The target is a barstar family protein from an unclassified Crossiella, possibly a single domain of it.

Target sequence: MTAVEHVVDGSELRTKRAVLQAFARALSFPDYFGANLDALYDCLTDLSWLPDGAHRLHWTHAEVLRRSDPAAFAGISEVLADAVAANPRLTVQVSA

Starting nanobody, numbered sequentially rather than by an antibody scheme: EVQLVESGGGLVQAGGSLRLSCVASGIPLSFLYLAWYRQPPGNERDWVATISDLGTRYADSVKGRFTVSRDNAKNTLYLQMNSLEPEDTATYYCWDKFSRIWGQGTLVTVSS

Predicted complex (target, then binder):
């Protein structure tokens, strides 16, 4: 059994808010999720609402955000790395 | 799937230099979160350096001697090691924090 994969298609996601909202939909974040980096970290280090076992977040076409808002891309990337370190259930794949 | 392959290790005299390479397959480096680790003989893996879009960080024991860099055209992460000491003898690994995938490692031996 491999990890459950959650795909975010980033091809039209040009802002931090748009990407964070897409993560929320893909990983079924709770309704109280605010689209900010602290909330992203909190949700990614929890994931108790998802089935037991490992989960992989796959963010495709991430170059779209990297070009349109490089600071947002860097900030999101840092939160993803920190969340993987804190939550053994989570892995991440980012692709162009 | 992410694959990481290190190369460039070998035998070198103290005071010498080596450049290690880590080639990533299938995914551009800018979308990985990469670090160098090393495992001295009979010891645990120790962190050496990290590179991300926010910059580079180094373990205190290698600052000023080691430099990490990326070549996006070759999809390759480098570790330039200067002023090598016998204590730098180890198997060197590159590692992707996002996927928790390790390379196979490359052995560096520094003789006195």
């Amino acid at each position: 059994m491999t990890a459950v994969e959650h795909v975010v298609d980033g091809s039209e996601l040009r802002t931090k808010r748009a990407v964070l909202q897409a993560f929320a939909r893909a990983l079924s974040f709770p309704d109280y999720f605010g689209a900010n980096l602290d909330a992203l970290y909190d949700c990614l280090t929890d994931l108790s609402w998802l089935p037991d076992g490992a989960h992989r977040l796959h963010w495709t076409h991430a170059e779209v955000l990297r070009r349109s808002d490089p600071a947002a891309f860097a900030g999101i990337s840092e939160v993803l790395a920190d969340a993987v370190a804190a939550n053994p259930r989570l892995t991440v794949q980012v692709s162009a | 799937e992410v694959q990481l392959v290190e190369s460039g290790g070998g035998l070198v005299q103290a005071g010498g230099s080596l450049r290690l390479s880590c080639v990533a397959s299938g995914i551009p480096l800018s979308f990985l979160y990469l670090a160098w680790y090393r495992q001295p003989p009979g010891n645990e893996r120790d962190w050496v350096a990290t590179i991300s879009d926010l910059g580079t960080r180094y373990a205190d024991s290698v600052k000023g001697r080691f430099t990490v860099s990326r070549d996006n055209a070759k999809n390759t992460l480098y570790l330039q090691m200067n002023s090598l000491e016998p204590e730098d003898t180890a198997t060197y690994y590159c590692w992707d924090k996002f996927s928790r995938i390790w390379g196979q490692g490359t052995l560096v031996t520094v003789s006195s």

All structures and outcomes below are model predictions, untested by experiment.

What does R100I, in the binder's CDR3, do to the starting design?

Prediction: The swap is predicted to be harmful. Arg100 hydrogen-bonds to the target backbone at Val84, Asn87, Pro88 and Leu90, and rests against Val84 and Pro88. Isoleucine's side chain cannot donate hydrogen bonds, which may explain why no reliable binding pose emerges.

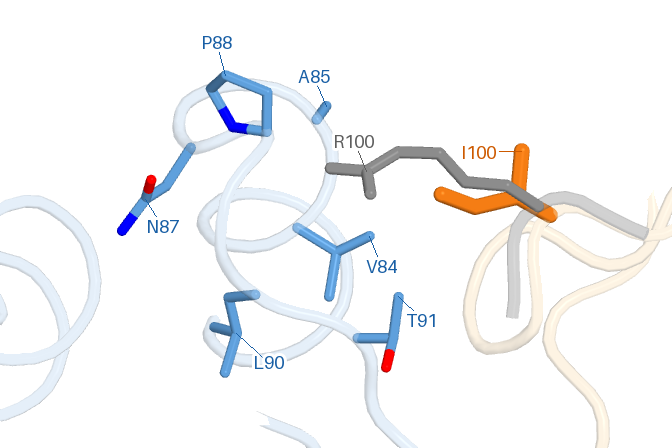
R100I beside target Val84, Asn87, Pro88 and Leu90, with the old side chain gray, the new one orange and target residues blue. Only one of the repeated predictions is pictured each time, with dashes for its possible hydrogen bonds; the discussion ignores those that don't recur across predictions.

How does a design combining F31S and Y33L in CDR1 with R100E fare?

Prediction: Together they are expected to harm it, leaving the pose uncertain. Binder Phe31 had covered target Ala62, Glu63, Phe73 and Val94 through Ala96, while binder Tyr33 had hydrogen-bonded to target Glu78. Both rings go, along with Arg100's hydrogen-bond donors, so no single swap can be blamed.

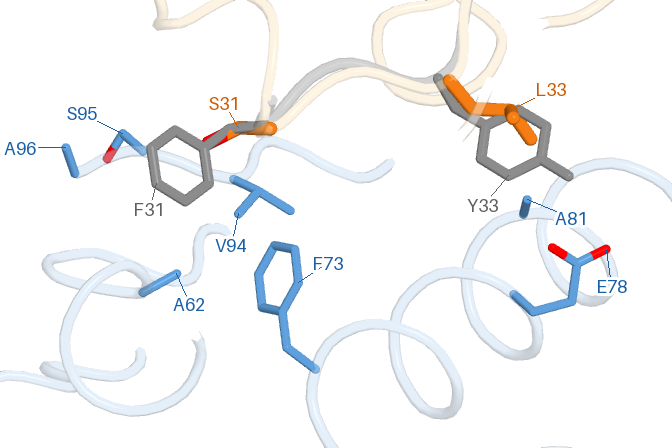
F31S and Y33L overlaid on the earlier pose, near target Phe73, Glu78, Ala81 and Val94.

What about F98E in CDR3?

Prediction: A harmful effect is predicted, with no dependable pose. Phe98 nestles among target Ser77, Leu80, Ala81, Val92 and Val94, and its backbone hydrogen-bonds to that of Val92. Burying a carboxylate in this largely nonpolar site is probably costly.

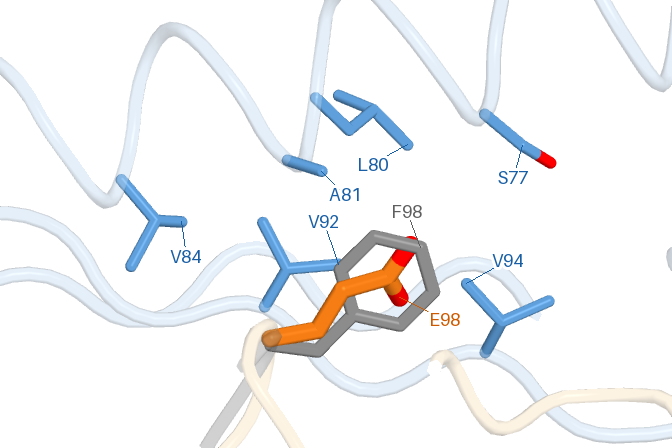
F98E overlaid on the earlier pose, among target Leu80, Ala81, Val92 and Val94.

What happens with K97Y, also in CDR3?

Prediction: This is predicted to be very helpful, and it becomes the running best. Lys97 touched target Ala81, and tyrosine reaches Ala85 too. Binder Tyr33 gains target Ser77 but loses its hydrogen bond to Glu78, and binder Ile27 leaves target Gln93. The benefit could come from added packing or from removing lysine's charge beside a nonpolar surface.

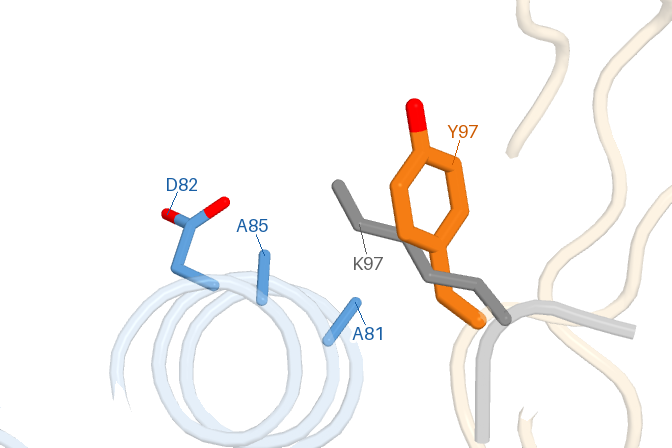
K97Y beside target Ala81, Asp82 and Ala85.

With Tyr97 in place, how does F98D fare?

Prediction: It is expected to be very harmful, and the model cannot place the binder confidently. Aspartate, like glutamate, offers charge where the ring had met target Leu80, Val92 and Val94, and its shorter side chain would fill even less space.

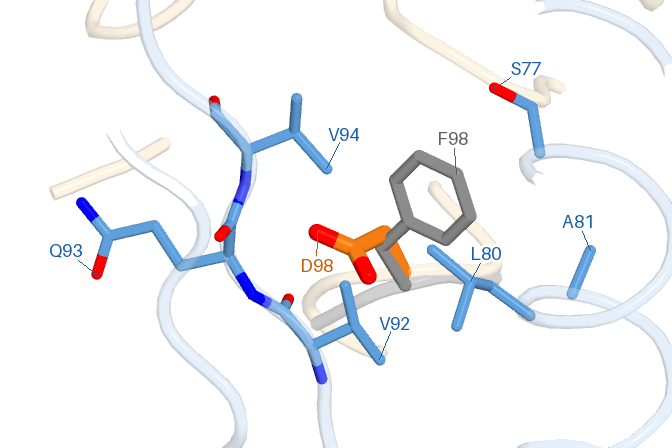
F98D overlaid on the earlier pose, near target Leu80, Val92 and Val94.

What does Y33T do to the running best?

Prediction: Severe harm is predicted, with no convincing pose. Tyr33 lies against Ser77, Glu78 and Ala81 on a target helix. Threonine retains a hydroxyl but probably lacks the reach to cover that surface.

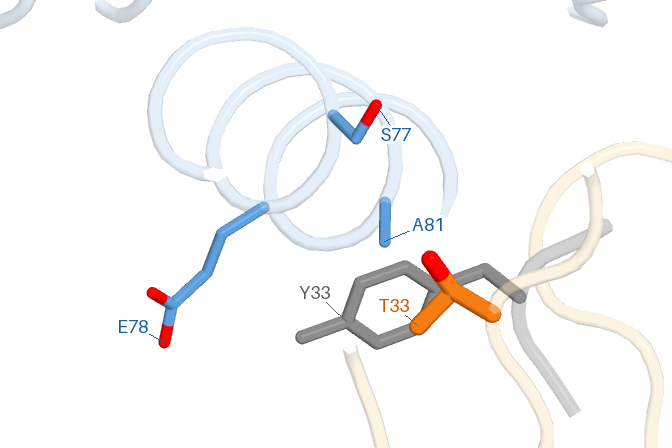
Y33T beside target Ser77, Glu78 and Ala81.

How does the design respond to L29V in CDR1?

Prediction: The swap is predicted to be helpful and joins the running best. Neither leucine nor valine touches the target consistently. However, binder Ile27 regains target Gln93, and binder Asp53 now meets target Phe73 and Ala74, suggesting an indirect effect on how the loops sit.

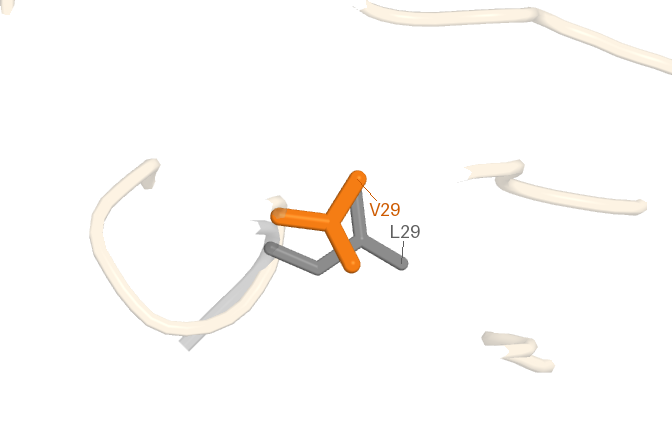
L29V, with no target residue close enough to draw.

What follows from S30K in CDR1, R57S in CDR2 and S99T in CDR3?

Prediction: The combination is predicted to be very harmful. Ser30 had only grazed target Arg66, and Ser99 target Thr91 and Val92; their replacements make no lasting contact, while Ser57 newly brushes target Glu5. The binder shifts, losing the salt bridge from its Asp53 to target Arg66, and the contacts of its Ile27 with Gln93 and Tyr33 with Ser77. Lysine near Arg66 might be repelled, but the swaps' effects cannot be separated.

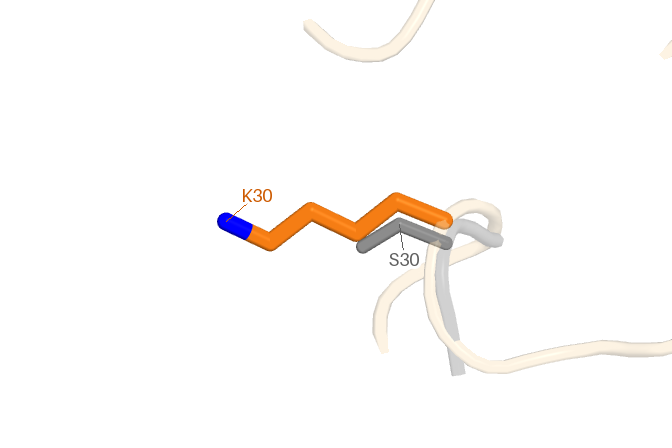
S30K with the old binder overlaid on the new pose and no target residue close enough to draw.

How does F98I compare with the running best?

Prediction: It is expected to do great harm. Isoleucine keeps target Ser77, Ala81 and Val92 but loses Leu80, Val94 and the backbone hydrogen bond to Val92. CDR1 contacts also rearrange, with binder Phe31 giving up target Val94. Hydrophobicity alone seems insufficient; the ring's size and shape probably matter.

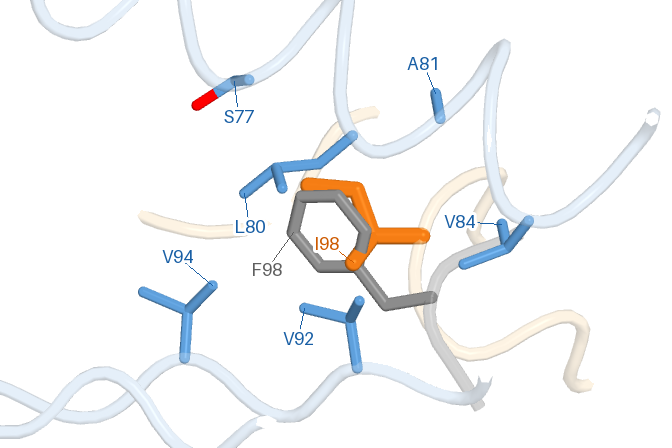
F98I among target Ser77, Leu80, Ala81, Val92 and Val94.

What is the effect of Y33W?

Prediction: This swap is predicted to be very harmful. Tryptophan touches the same target residues as tyrosine: Ser77, Glu78 and Ala81. Binder Asp53 loses target Ala74 while binder Ile27 gains target Val94, changes too modest to explain the drop.

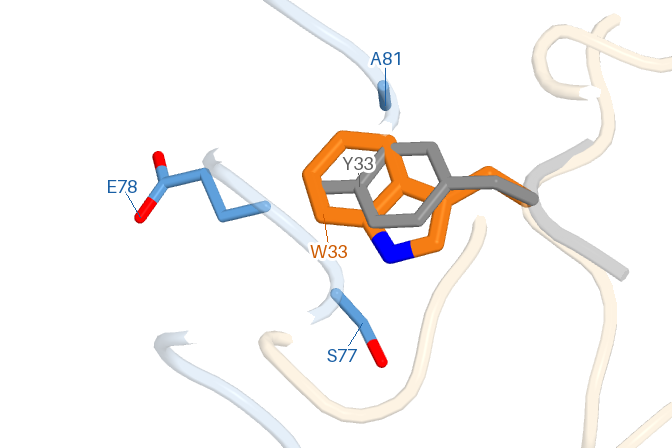
Y33W beside target Ser77, Glu78 and Ala81.

What happens to the design with Y97A?

Prediction: The swap is predicted to be harmless, though it brings no clear gain and is not kept. In the running best, Tyr97 rests only on target Ala81; alanine just skims Ala81 and Val84. The ring thus looks dispensable, and the earlier gain may owe more to removing lysine.

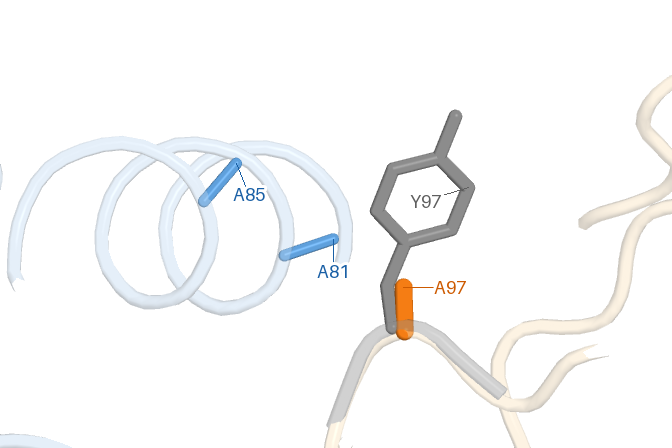
Y97A near target Ala81 and Ala85.

How do I27M in CDR1, L54V in CDR2 and Y97N fare together?

Prediction: They are expected to be helpful, and all three enter the running best. Met27 keeps target Gln93 and adds Ser95, Val54 keeps target Ala74 and Glu78, and Asn97 keeps target Ala81. Binder Tyr33 and Ser52 gain hydrogen bonds to target Glu78, although Tyr33 loses Ser77 and binder Phe31 loses Phe73. Better pairing with Glu78 may contribute, but no swap can be credited individually.

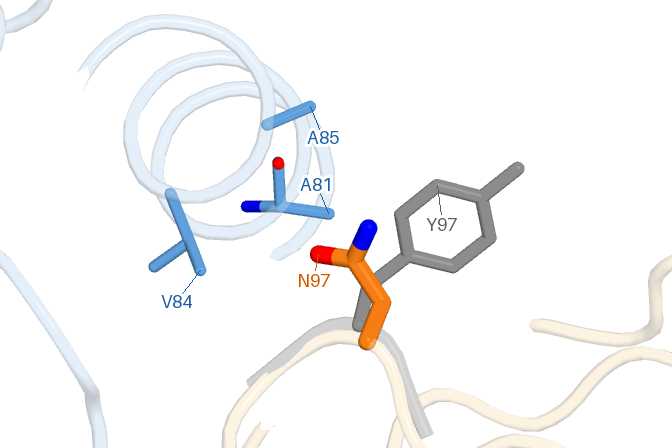
Y97N near target Ala81, Val84 and Ala85.

What comes of combining F31L, D53E in CDR2 and F98L?

Prediction: The expected result is very harmful, with no trustworthy pose. Both phenylalanines give way to smaller, nonaromatic side chains, and lengthening Asp53 could disturb its salt bridge to target Arg66. Any of these might be responsible.

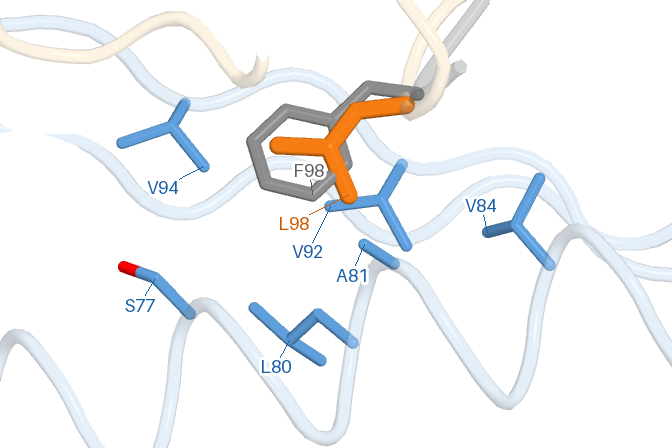
F98L among target Leu80, Ala81, Val92 and Val94.

How does the running best take F98T?

Prediction: The swap is predicted to be very harmful, and the pose becomes uncertain. Small, branched and partly polar, threonine probably cannot span the space between target Leu80 on the helix and Val92 and Val94 on the strand.

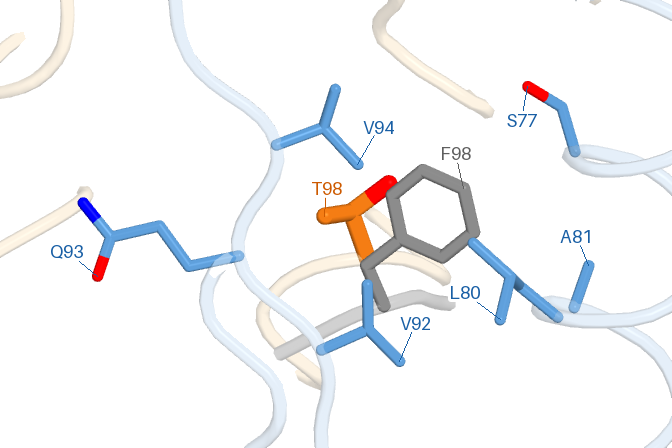
F98T overlaid on the earlier pose, near target Leu80, Val92 and Val94.

What about Y33G, F98I and S99Q in one design?

Prediction: Serious harm is predicted, with no well-defined pose. Glycine removes the side chain that hydrogen-bonded to target Glu78, and F98I has already fared badly alone. Ser99 had only light contact with target Thr91 and Val92, and glutamine's share of the effect is unknown.

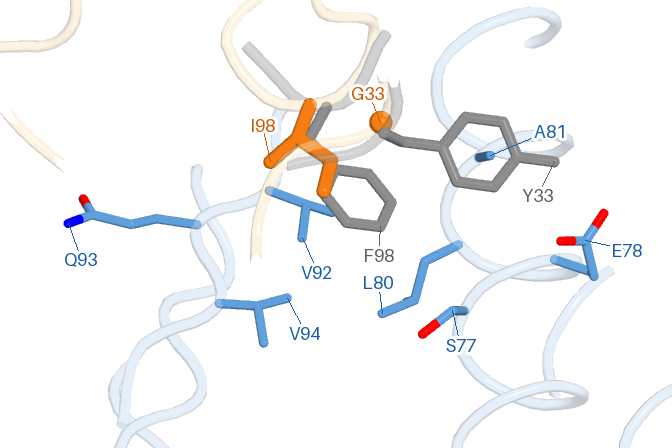
F98I and Y33G overlaid on the earlier pose, near target Glu78, Leu80, Ala81 and Val92.

What does N97I do?

Prediction: It is expected to be very harmful. Both residues contact target Ala81, so the contacts offer no explanation. Since tyrosine, alanine and asparagine are all accommodated, isoleucine's branching close to the backbone may be the problem.

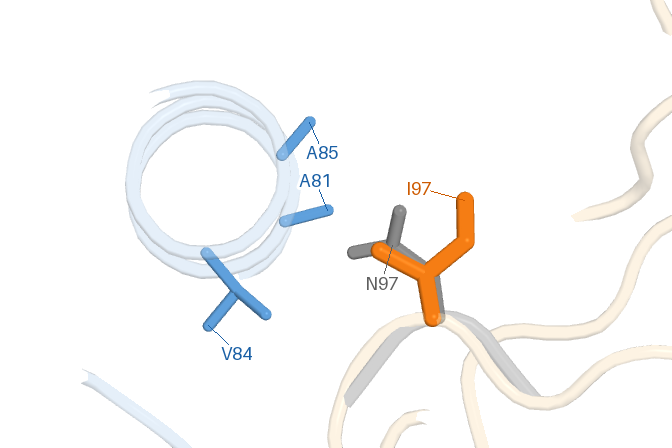
N97I beside target Ala81, Val84 and Ala85.

How does S52D, in CDR2, change the design?

Prediction: The model points to a harmful effect. Ser52 hydrogen-bonds to target Glu78, whereas aspartate makes no stable contact, plausibly because the negative charges repel. Binder Tyr33 also loses its hydrogen bond to Glu78 while regaining Ser77, and binder Asp53 and Val54 leave target Ala74.

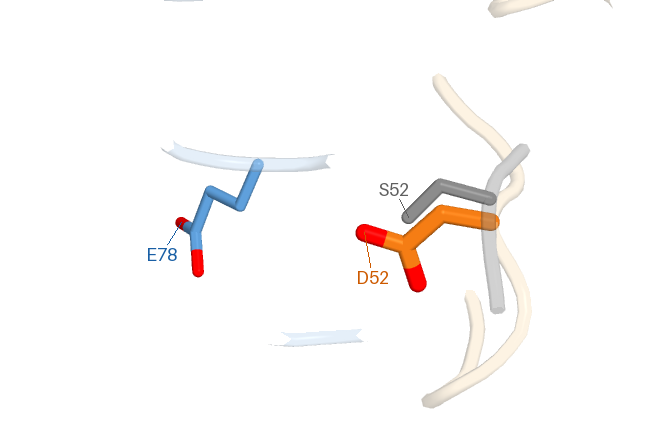
S52D near target Glu78.

What results from S30N, F98Y and R100K together?

Prediction: This design is predicted to be harmed, although most contacts survive. Asn30 preserves the hydrogen bond from the binder's backbone to target Arg66. Tyr98 keeps most of phenylalanine's packing and hydrogen-bonds to the target backbone at Ser77, as binder Asn97 now does at Ala81. Lys100 still bonds to target Asn87, Pro88 and Leu90, but not Val84. That loss or a buried hydroxyl could matter, though neither is isolated.

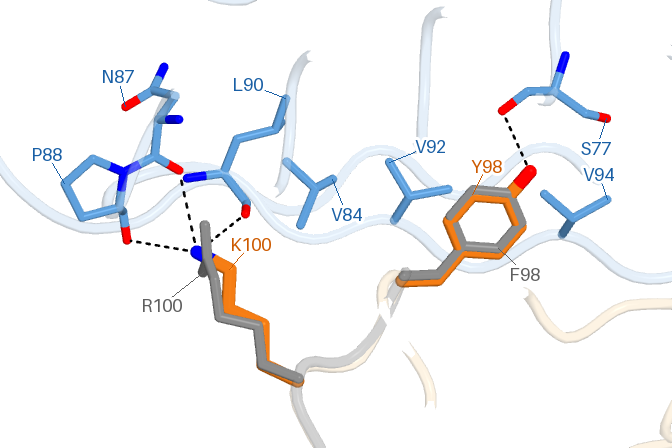
F98Y and R100K near target Ser77, Val84, Asn87, Pro88, Leu90 and Val92.

The best design overall carries I27M, L29V, L54V and K97N relative to the start. It is predicted to be far better than the starting nanobody, with a confidently modelled interface.

Final sequence: EVQLVESGGGLVQAGGSLRLSCVASGMPVSFLYLAWYRQPPGNERDWVATISDVGTRYADSVKGRFTVSRDNAKNTLYLQMNSLEPEDTATYYCWDNFSRIWGQGTLVTVSS

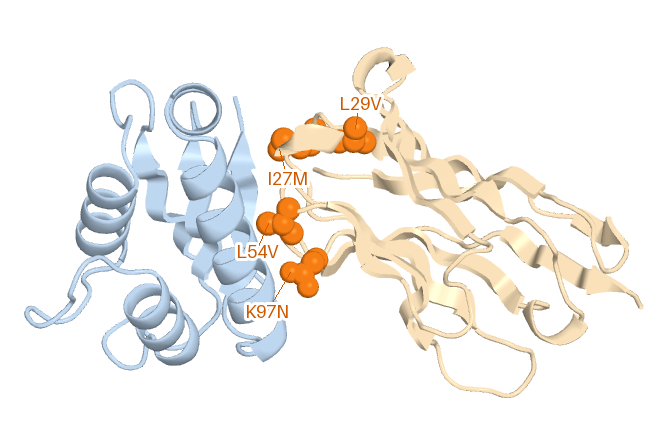
The final complex, with the target pale blue, the binder pale orange and side chains that differ from the start as orange spheres.

Against this target, the predictions favor phenylalanine at binder position 98, filling the site lined by target Leu80, Ala81, Val92 and Val94 while its backbone pairs with Val92. They favor arginine at binder position 100, donating hydrogen bonds to the target backbone from Val84 to Leu90. Around target Glu78, they favor donors and positive charge: the final binder supplies Tyr33, Ser52 and a salt bridge from Arg57. Binder Phe31, spread over target Ala62, Glu63 and Val94 through Ala96, and binder Asp53, paired with target Arg66, also look worth keeping, though neither is changed alone.

There appears to be more freedom at binder position 97, where tyrosine, alanine and asparagine all serve, and the favored valine at 29 suggests that residues off the interface matter too. The predictions argue against charged or smaller side chains at binder position 98, isoleucine at 100, lysine or isoleucine at 97, threonine or tryptophan at 33, and a negative charge at 52 facing target Glu78.